Target, a DUF1566 domain-containing protein from Pseudoalteromonas: MNKLTLFAISAALSGTMMQVQAQCAPSSVVRFAAADGNVVHDYQHRLMWVSCALDPATLDCAEQQQRRLSMSGVEALKAAQQVNFGGYSDWRLPNIKELAALLGEPCVRARAEVVFSLPKALRRVWSATTAESGSDAGLLVLSPATSEIQAWSADYAGAGTLLVRDMDNQK

Starting nanobody, numbered sequentially rather than by an antibody scheme: QVQLQESGGGLVQAGGSLRLSCAASGSDFTTAFMGWYRQAPGKQREFVAISYRGNNFYAGSVKGRFTISRDNAKNTVYLQMNSLEPEDTAVYYCNVFVNSRDYWGQGTQVTVSA

Folding the sequences together gives this model.
């Protein structure tokens, strides 16, 4: 009768498993599905995302090890109109709510990283949401690592670009 | 074809004001970016201000001194430049981004004397 050995094993496994599961509980709802052409479907919010950050020089997918990712907010807004990932031409910058719903919650971000190809150097991401500071319309940015949201000048070339479209648009 | 007609440049004393105008034709400009870039001698063209879907964006060096405005009925963008400094001396280019392409005016010289 060796009940102490069983309790010790159970406590160690329970402790480790409890911490991991408490941080990112499994979801019974499938939210993200990868598709051809560097597209990810987001069924919860009825959105489609480009699966990668933009390369600021080419407007193609940046490589995962790529460090030069930043462009200005004005450049990012224009870039969305110049790409055709998955054969779609109605790409846009996400608003800050859409961006936060993807990257601002650690467990959602961890699930998204399974199907997205986001560079590790992507430290800040532009949104299309204007800031209400003075007479100047800045743009809100999100930091994926901290979930922090800040207002930045749209001429500052300091953030990367993710693109989104409405899943229900017919083009 | 998109066509741009710029006006309003010239010579002004430091502390003075100028108003630039750019009228666009040849497309639907409802959702266009319309604005201004500038290029000083020996420097690269740099962003000044742009209007897009009811929002105005400015370079940090001109905030509080320059005001962009837009008359959608006339497809015309204006740049009111106040408190001009010698460092604002440049060729100012109207920029219209529409149909996924940038279009540029011929440029208008702004010279600010000390």
């Amino acid at each position: 009768m060796n009940k102490l050995t069983l309790f010790a094993i159970s406590a160690a496994l329970s402790g480790t498993m409890m911490q991991v599961q408490a941080q990112c509980a499994p979801s019974s709802v499938v939210r993200f599905a990868a598709a051809d052409g560097n597209v990810v479907h987001d069924y919860q919010h009825r959105l489609m995302w480009v699966s990668c950050a933009l390369d600021p020089a080419t407007l193609d997918c940046a490589e995962q090890q790529q460090r030069r990712l930043s462009m200005s907010g004005v450049e990012a807004l224009k870039a969305a109109q110049q790409v055709n990932f998955g054969g779609y031409s109605d790409w846009r910058l996400p608003n800050i709510k859409e961006l936060a719903a993807l990257l601002g919650e650690p467990c959602v971000r961890a699930r998204a990283e399974v199907v997205f190809s986001l560079p590790k150097a992507l430290r800040r991401v532009w949104s299309a949401t204007t800031a209400e500071s003075g007479s100047d319309a800045g743009l809100l940015v999100l930091s994926p690592a901290t979930s922090e949201i800040q207002a930045w000048s749209a001429d500052y070339a300091g953030a990367g670009t993710l693109l989104v479209r409405d899943m229900d648009n017919q083009k | 074809q998109v066509q741009l007609q710029e006006s309003g440049g010239g010579l002004v004393q430091a502390g003075g004001s100028l108003r630039l105008s750019c009228a666009a034709s040849g497309s639907d400009f409802t959702t266009a970016f319309m604005g201004w870039y500038r290029q000083a001698p020996g420097k690269q063209r740099e962003f000044v201000a742009i209007s897009y879907r009811g929002n105005n964006f400015y370079a940090g060096s001109v905030k509080g001194r320059f005001t962009i405005s837009r008359d959608n009925a006339k497809n015309t963008v204006y740049l009111q430049m106040n408190s001009l400094e010698p460092e604002d001396t440049a060729v100012y280019y109207c920029n219209v981004f529409v149909n996924s392409r940038d279009y540029w005016g011929q440029g208008t010289q702004v010279t600010v004397s000390a």

Nothing was measured at the bench: every structure and every effect on binding was predicted by a model.

Once p.Tyr58Gly was introduced, the binder was predicted to hold the target far more loosely. Tyr58, in the binder's CDR2, had rested against target Asp136, and with glycine there the model found no reliable binding arrangement. Glycine both removes the side chain and loosens the backbone, and either could have been responsible. The starting nanobody remained the current lead.

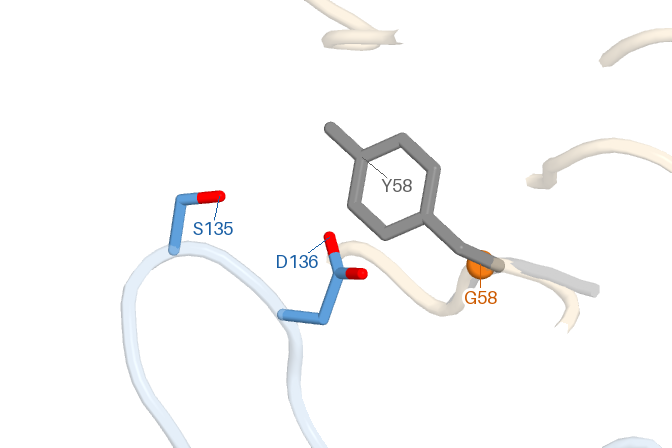
The p.Tyr58Gly replacement beside target Ser135 and Asp136, with the old residue in gray, the new in orange and the target's residues in blue. Throughout, dashed lines are the polar contacts of just the one model drawn; the text goes by what most predictions agree on, which may be fewer bonds.

Following p.Asn55Ser, p.Tyr58Arg and p.Asp102Asn, the complex showed improved predicted binding. Binder Arg58 lay against target Asp136 as the tyrosine had, and its positive charge added a salt bridge. In CDR3, Asn102 offered target Lys78 a hydrogen bond in place of the aspartate's salt bridge. In CDR2, Ser55 only grazed target Thr130 and Ala137, whereas Asn55 had sat against Thr130. The new charge pair was a plausible source of the gain, but no replacement was tested alone. This mutant became the current lead.

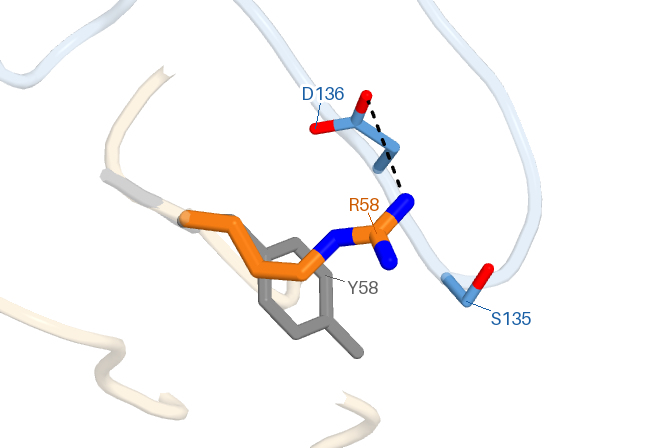
The p.Tyr58Arg replacement beside target Ser135 and Asp136.

The computed outcome of p.Phe33Leu, p.Phe57Trp and p.Arg58Tyr was a large loss of binding. Binder Phe33, in CDR1, had leaned on Leu77 and Lys78 of a target helix, while Phe57, in CDR2, had covered a mostly nonpolar target patch of Val74, Thr130, Ala137, Leu139 and Ala154. The mutant could not be placed with confidence. Tryptophan may have been too bulky, leucine too small or arginine's charge missed, and the current lead was kept.

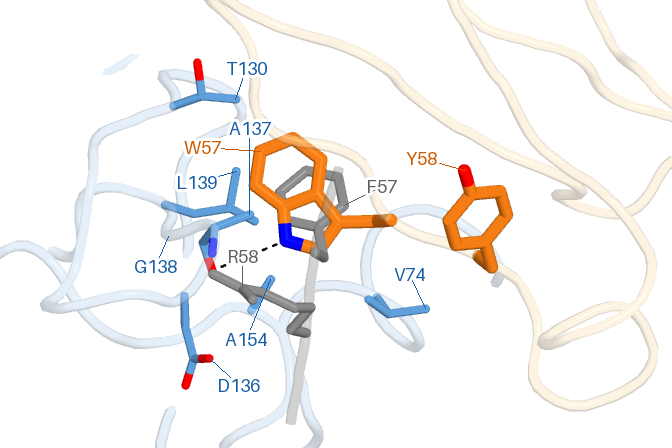
The p.Phe57Trp and p.Arg58Tyr replacements near target Val74, Thr130, Asp136 and Leu139.

The mutant carrying p.Phe33Leu, p.Phe57Gly and p.Phe97Met was predicted to be a far worse binder than the current lead. It gave up three aromatic rings, including that of CDR3 Phe97, which had lain along target Lys78, Gln81 and Gln82. No convincing complex emerged, perhaps because so much nonpolar contact surface disappeared at once, and the mutant was dropped.

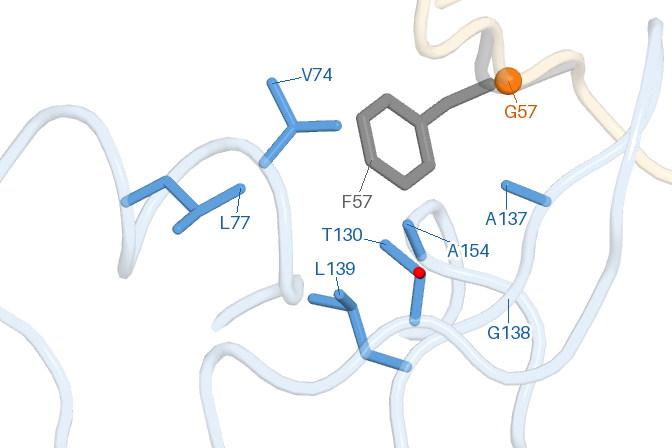
The p.Phe57Gly replacement, overlaid on the earlier design's pose, near target Val74, Thr130, Leu139 and Ala154.

The binder was next modified through p.Ser100Lys, and its predicted affinity rose. Serine and lysine at this CDR3 position made the same contacts: a hydrogen bond to the backbone of target Gln81, and another from their own backbone to target Gln82. The gain belonged to this single replacement, although the contacts did not explain it. The mutant became the current lead.

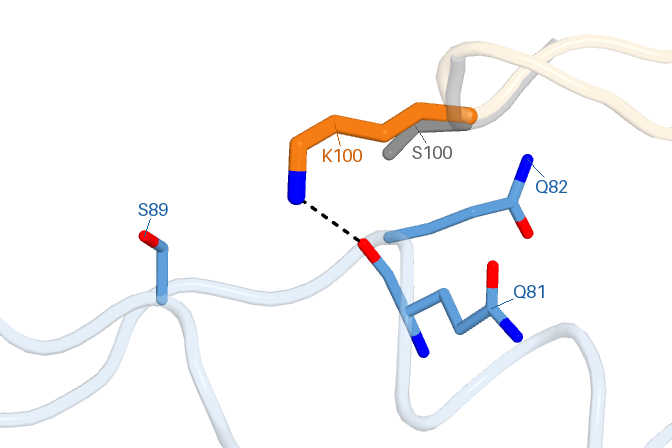
The p.Ser100Lys replacement with target Gln81, Gln82 and Ser89.

Next came p.Asn56Thr, p.Arg58Tyr and p.Phe97Asn, and modelled affinity worsened sharply. Binder Asn56, in CDR2, had only brushed target Ala137, but Arg58 had paired with target Asp136 and Phe97 had covered part of the target helix. The mutant had no dependable bound structure and was discarded. A small, polar asparagine was probably a poor substitute for the ring, though its share of the loss was unknown.

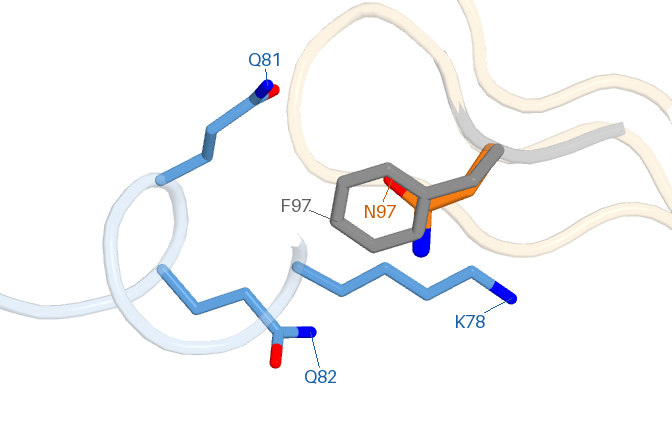
The p.Phe97Asn replacement, overlaid on the earlier design's pose, with target Lys78, Gln81 and Gln82.

Once p.Ala59Lys was introduced, the binder was expected to bind about as before. Alanine at this CDR2 position had made only glancing contact with target Asp155, and lysine did the same. Placing a positive charge near a carboxylate was thus not enough to create a salt bridge. The current lead kept Ala59.

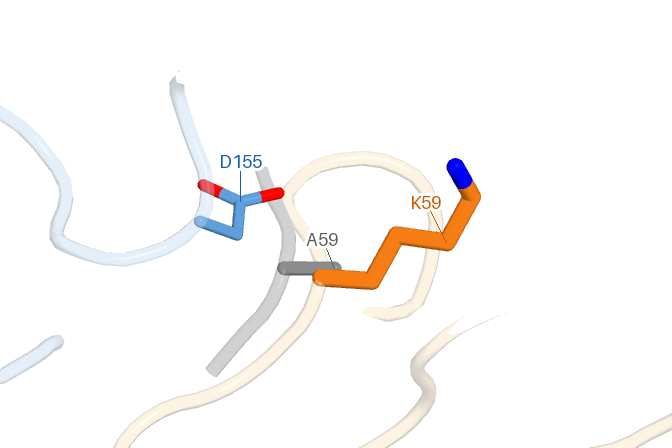
The p.Ala59Lys replacement beside target Asp155.

Following p.Phe33Pro, the complex showed severely impaired binding in the prediction. The binder lost the ring that had met target Leu77 and Lys78, and the model could no longer position it reliably. Proline also restricts the backbone and lacks an amide hydrogen, so local distortion may have added to the lost packing. Phe33 was retained.

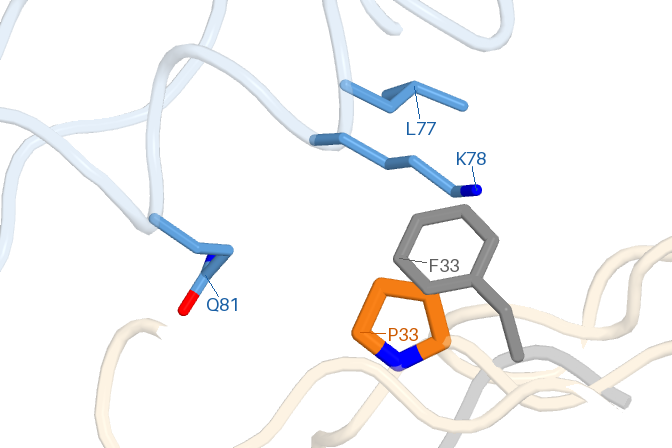
The p.Phe33Pro replacement with target Leu77, Lys78 and Gln81.

The predicted outcome of p.Tyr52Asp was a large loss in engagement of the target. Tyr52, in the binder's CDR2, had done two jobs, pressing on target Leu77 and hydrogen bonding to target Gln81. Aspartate kept no lasting contact, presumably being too short and too polar to lie against a leucine. Binder Lys100 also lost its bond to the Gln81 backbone, so the damage reached another loop. The mutant was set aside.

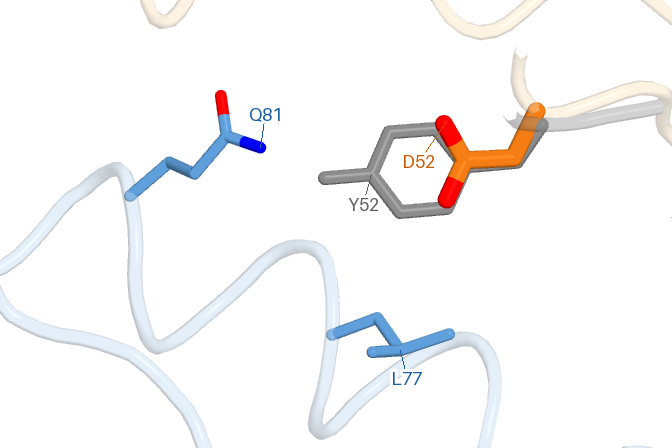
The p.Tyr52Asp replacement with target Leu77 and Gln81.

The p.Ala59His mutant was computed to be a worse binder than the current lead. Histidine, like alanine, scarcely reached target Asp155, but binder framework residue Lys63 lost both its packing and its salt bridge with target Asp136. Since lysine had been tolerated at position 59, the ring's shape, more than size alone, may have disturbed this neighbouring contact. Ala59 stayed.

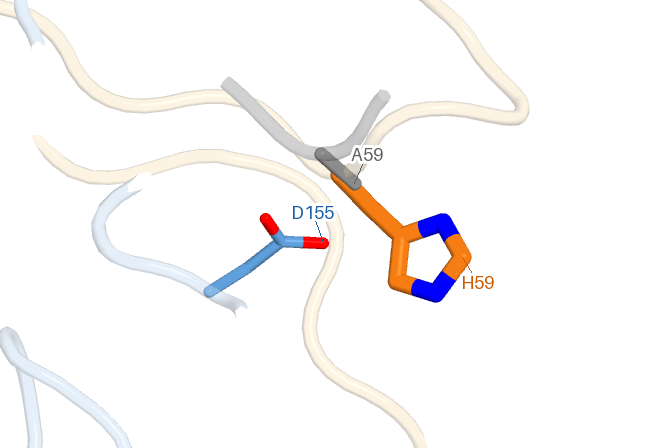
The p.Ala59His replacement beside target Asp155.

The binder was then altered through p.Ser55Asn, p.Arg58Tyr and p.Lys100Arg, and its predicted affinity held roughly steady. Binder Tyr58 still rested on target Asp136 but without the salt bridge, while Asn55 settled against target Ala137. Binder Arg100 preserved lysine's hydrogen bonds, added one to the backbone of target Gln82, and lay against both Gln81 and Gln82. Gains and losses may have cancelled, and the current lead was unchanged.

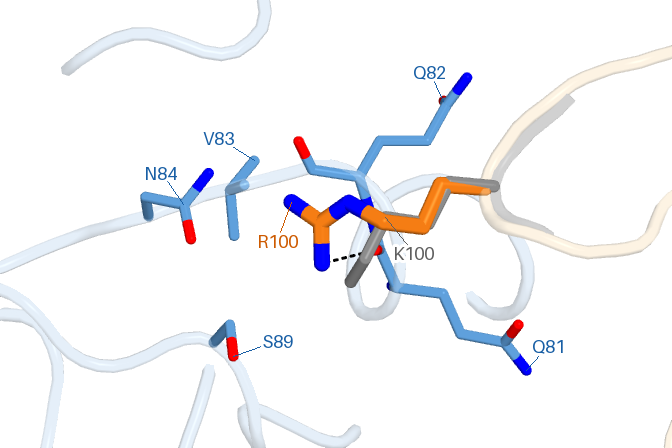
The p.Lys100Arg replacement with target Gln81, Gln82, Val83, Asn84 and Ser89.

Next came p.Phe33Leu, p.Ser55Asp and p.Phe57Pro, and computed affinity worsened greatly. Binder Leu33 reached target Leu77 but no longer Lys78, Pro57 let go of target Val74 and Ala137, and Asp55 merely skimmed the surface. New contacts appeared, including backbone hydrogen bonds from binder Thr31 and Gly60 to target Gln81 and Ser153, respectively. However, the binder lost Tyr52's hydrogen bond, Arg58's salt bridge and Gly60's bond to target Asp155. Such scattered changes suggested a shift into a poorer fit, and the mutant was dropped.

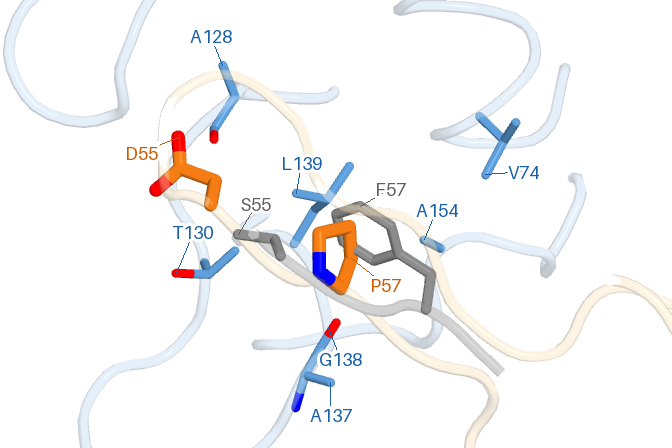
The p.Phe57Pro and p.Ser55Asp replacements near target Val74, Ala128, Thr130, Leu139 and Ala154.

Once p.Tyr52Leu, p.Ser55Gln and p.Lys100His were introduced, the binder was predicted to bind far more loosely. Binder Leu52 made no stable contact, hinting that a nonpolar side chain alone could not stand in for tyrosine. His100 kept the bond to the backbone of target Gln81 but lost the one to Gln82, and Gln55 stayed as marginal as serine at target Thr130. A new hydrogen bond from binder Arg58 to target Ser135 did not compensate, and the current lead stood.

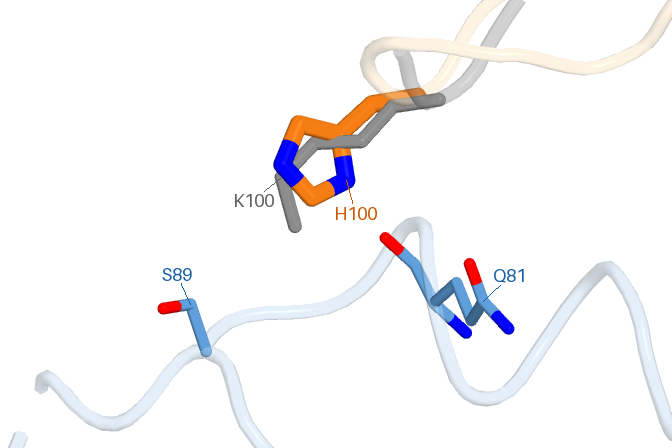
The p.Lys100His replacement with target Gln81 and Ser89.

Following p.Lys100Leu, modelled binding was greatly impaired. Binder Lys100 had hydrogen bonded with target Gln81 and Gln82, whereas the leucine mutant yielded no trustworthy complex. Leucine's branched side chain cannot donate a hydrogen bond, as serine, lysine and arginine can, which may have made it unsuitable at this polar site. Lys100 was kept.

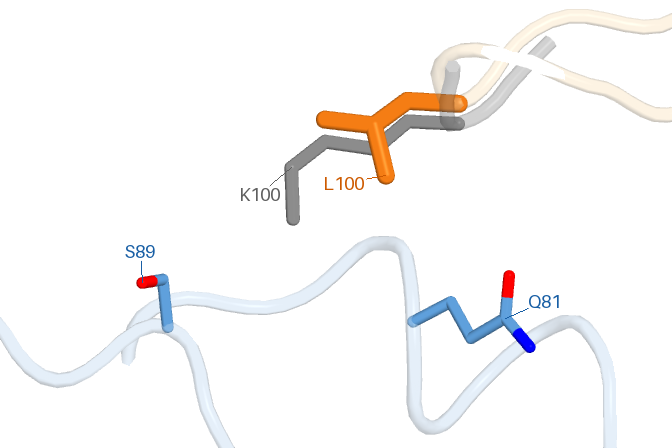
The p.Lys100Leu replacement with target Gln81 and Ser89.

The outcome of p.Lys100Tyr was a large predicted loss of binding. The binder's new ring leaned on target Gln81, but both of lysine's hydrogen bonds vanished, and a bond gained between binder Arg58 and target Ser135 did not make up the difference. Tyrosine does carry a donor, so the site appeared to depend on shape and donor placement as well. The mutant was not carried forward.

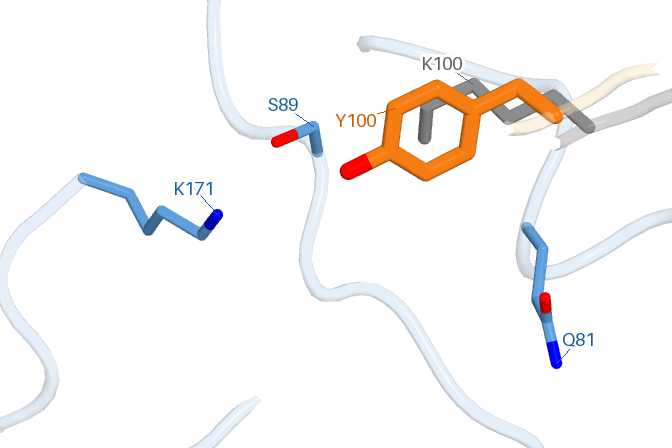
The p.Lys100Tyr replacement with target Gln81, Ser89 and Lys171.

The mutant combining p.Phe33Val, p.Phe57Ile and p.Phe97Pro was modelled as a far worse binder than the current lead. Binder Val33 retained target Leu77 and Lys78 and even gained Gln81, but Ile57 only grazed the nonpolar patch and Pro97 no longer met Gln81. Elsewhere in the binder, Thr31, Lys100 and Asn102 picked up contacts, while Arg58's salt bridge and the hydrogen bonds from Tyr52 and Lys100 to Gln81 disappeared. The new contacts apparently counted for less than those displaced, and the mutant was discarded.

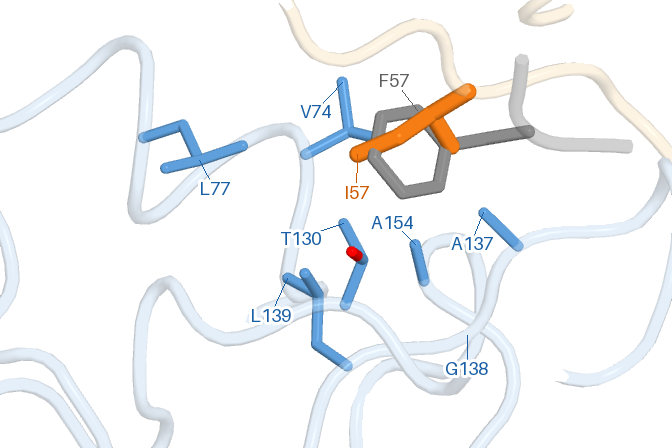
The p.Phe57Ile replacement near target Val74, Leu77, Ala137, Leu139 and Ala154.

The binder was modified through p.Tyr52His, p.Phe97Pro and p.Asn102Phe, and its expected affinity fell steeply. All three original residues had engaged the target helix, Tyr52 at Leu77 and Gln81, Phe97 at Lys78, Gln81 and Gln82, and Asn102 at Lys78. Removing packing and hydrogen bonding together may have undone that grip, but without a credible bound structure the details were unclear. The current lead was retained.

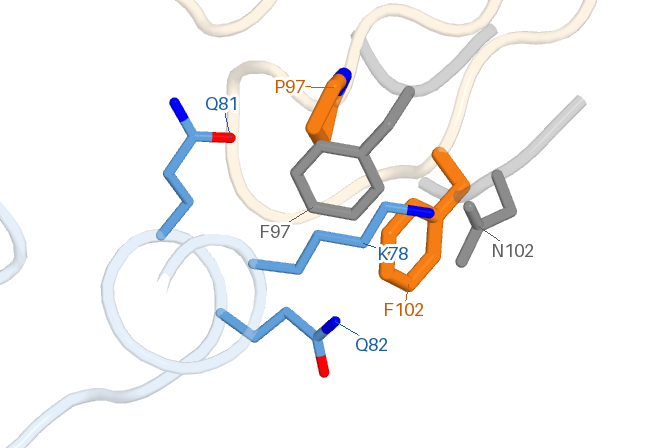
The p.Phe97Pro and p.Asn102Phe replacements with target Lys78, Gln81 and Gln82.

Next came p.Phe33Val, p.Asn56Asp and p.Phe97Tyr, and predicted affinity worsened greatly. The mutant shrank one binder side chain facing the target helix, added a hydroxyl to another, and put a negative charge where Asn56 had brushed target Ala137, next to the acidic Asp136. Any of these could have hurt. The model settled on no reliable arrangement, and the current lead stayed.

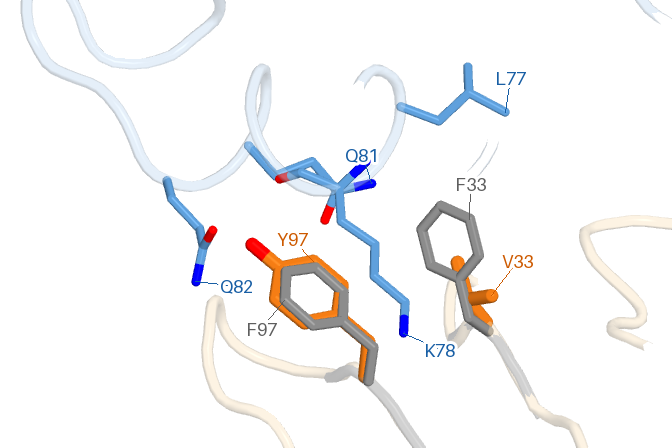
The p.Phe97Tyr and p.Phe33Val replacements, overlaid on the earlier design's pose, with target Leu77, Lys78, Gln81 and Gln82.

The best design overall carried p.Asn55Ser, p.Tyr58Arg, p.Ser100Lys and p.Asp102Asn. It was predicted to bind far better than the starting nanobody, through a confidently modelled interface.

Final sequence: QVQLQESGGGLVQAGGSLRLSCAASGSDFTTAFMGWYRQAPGKQREFVAISYRGSNFRAGSVKGRFTISRDNAKNTVYLQMNSLEPEDTAVYYCNVFVNKRNYWGQGTQVTVSA

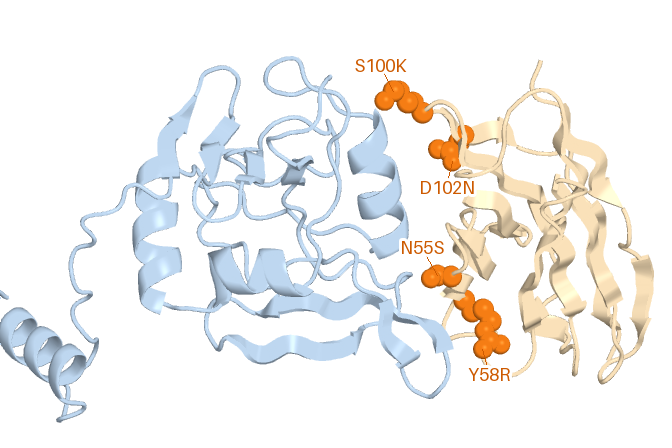
The whole final complex, with the target in pale blue, the binder in pale orange and the side chains that differ from the start as orange spheres.

Taken together, the predictions favored an aromatic core on the binder: Phe33, Tyr52 and Phe97 along the target helix, and Phe57 on the adjoining nonpolar patch, supported by Phe47 and Ile50 against target Val74. The evidence was most direct for positions 33 and 52, since 57 and 97 changed only alongside other residues.

Around that core they favored polar and positively charged side chains. Binder Arg58 and Lys63 paired with target Asp136, although tyrosine was also workable at 58, and binder Asn95 and Asn102 hydrogen bonded to target Lys78. Position 100 did best with a long, flexible donor facing target Gln81 and Gln82, namely lysine or possibly arginine, while position 55 tolerated serine or asparagine. The predictions argued against glycine at 58, histidine at 59, leucine or tyrosine at 100, and trading the core's aromatic rings for smaller, charged or proline residues.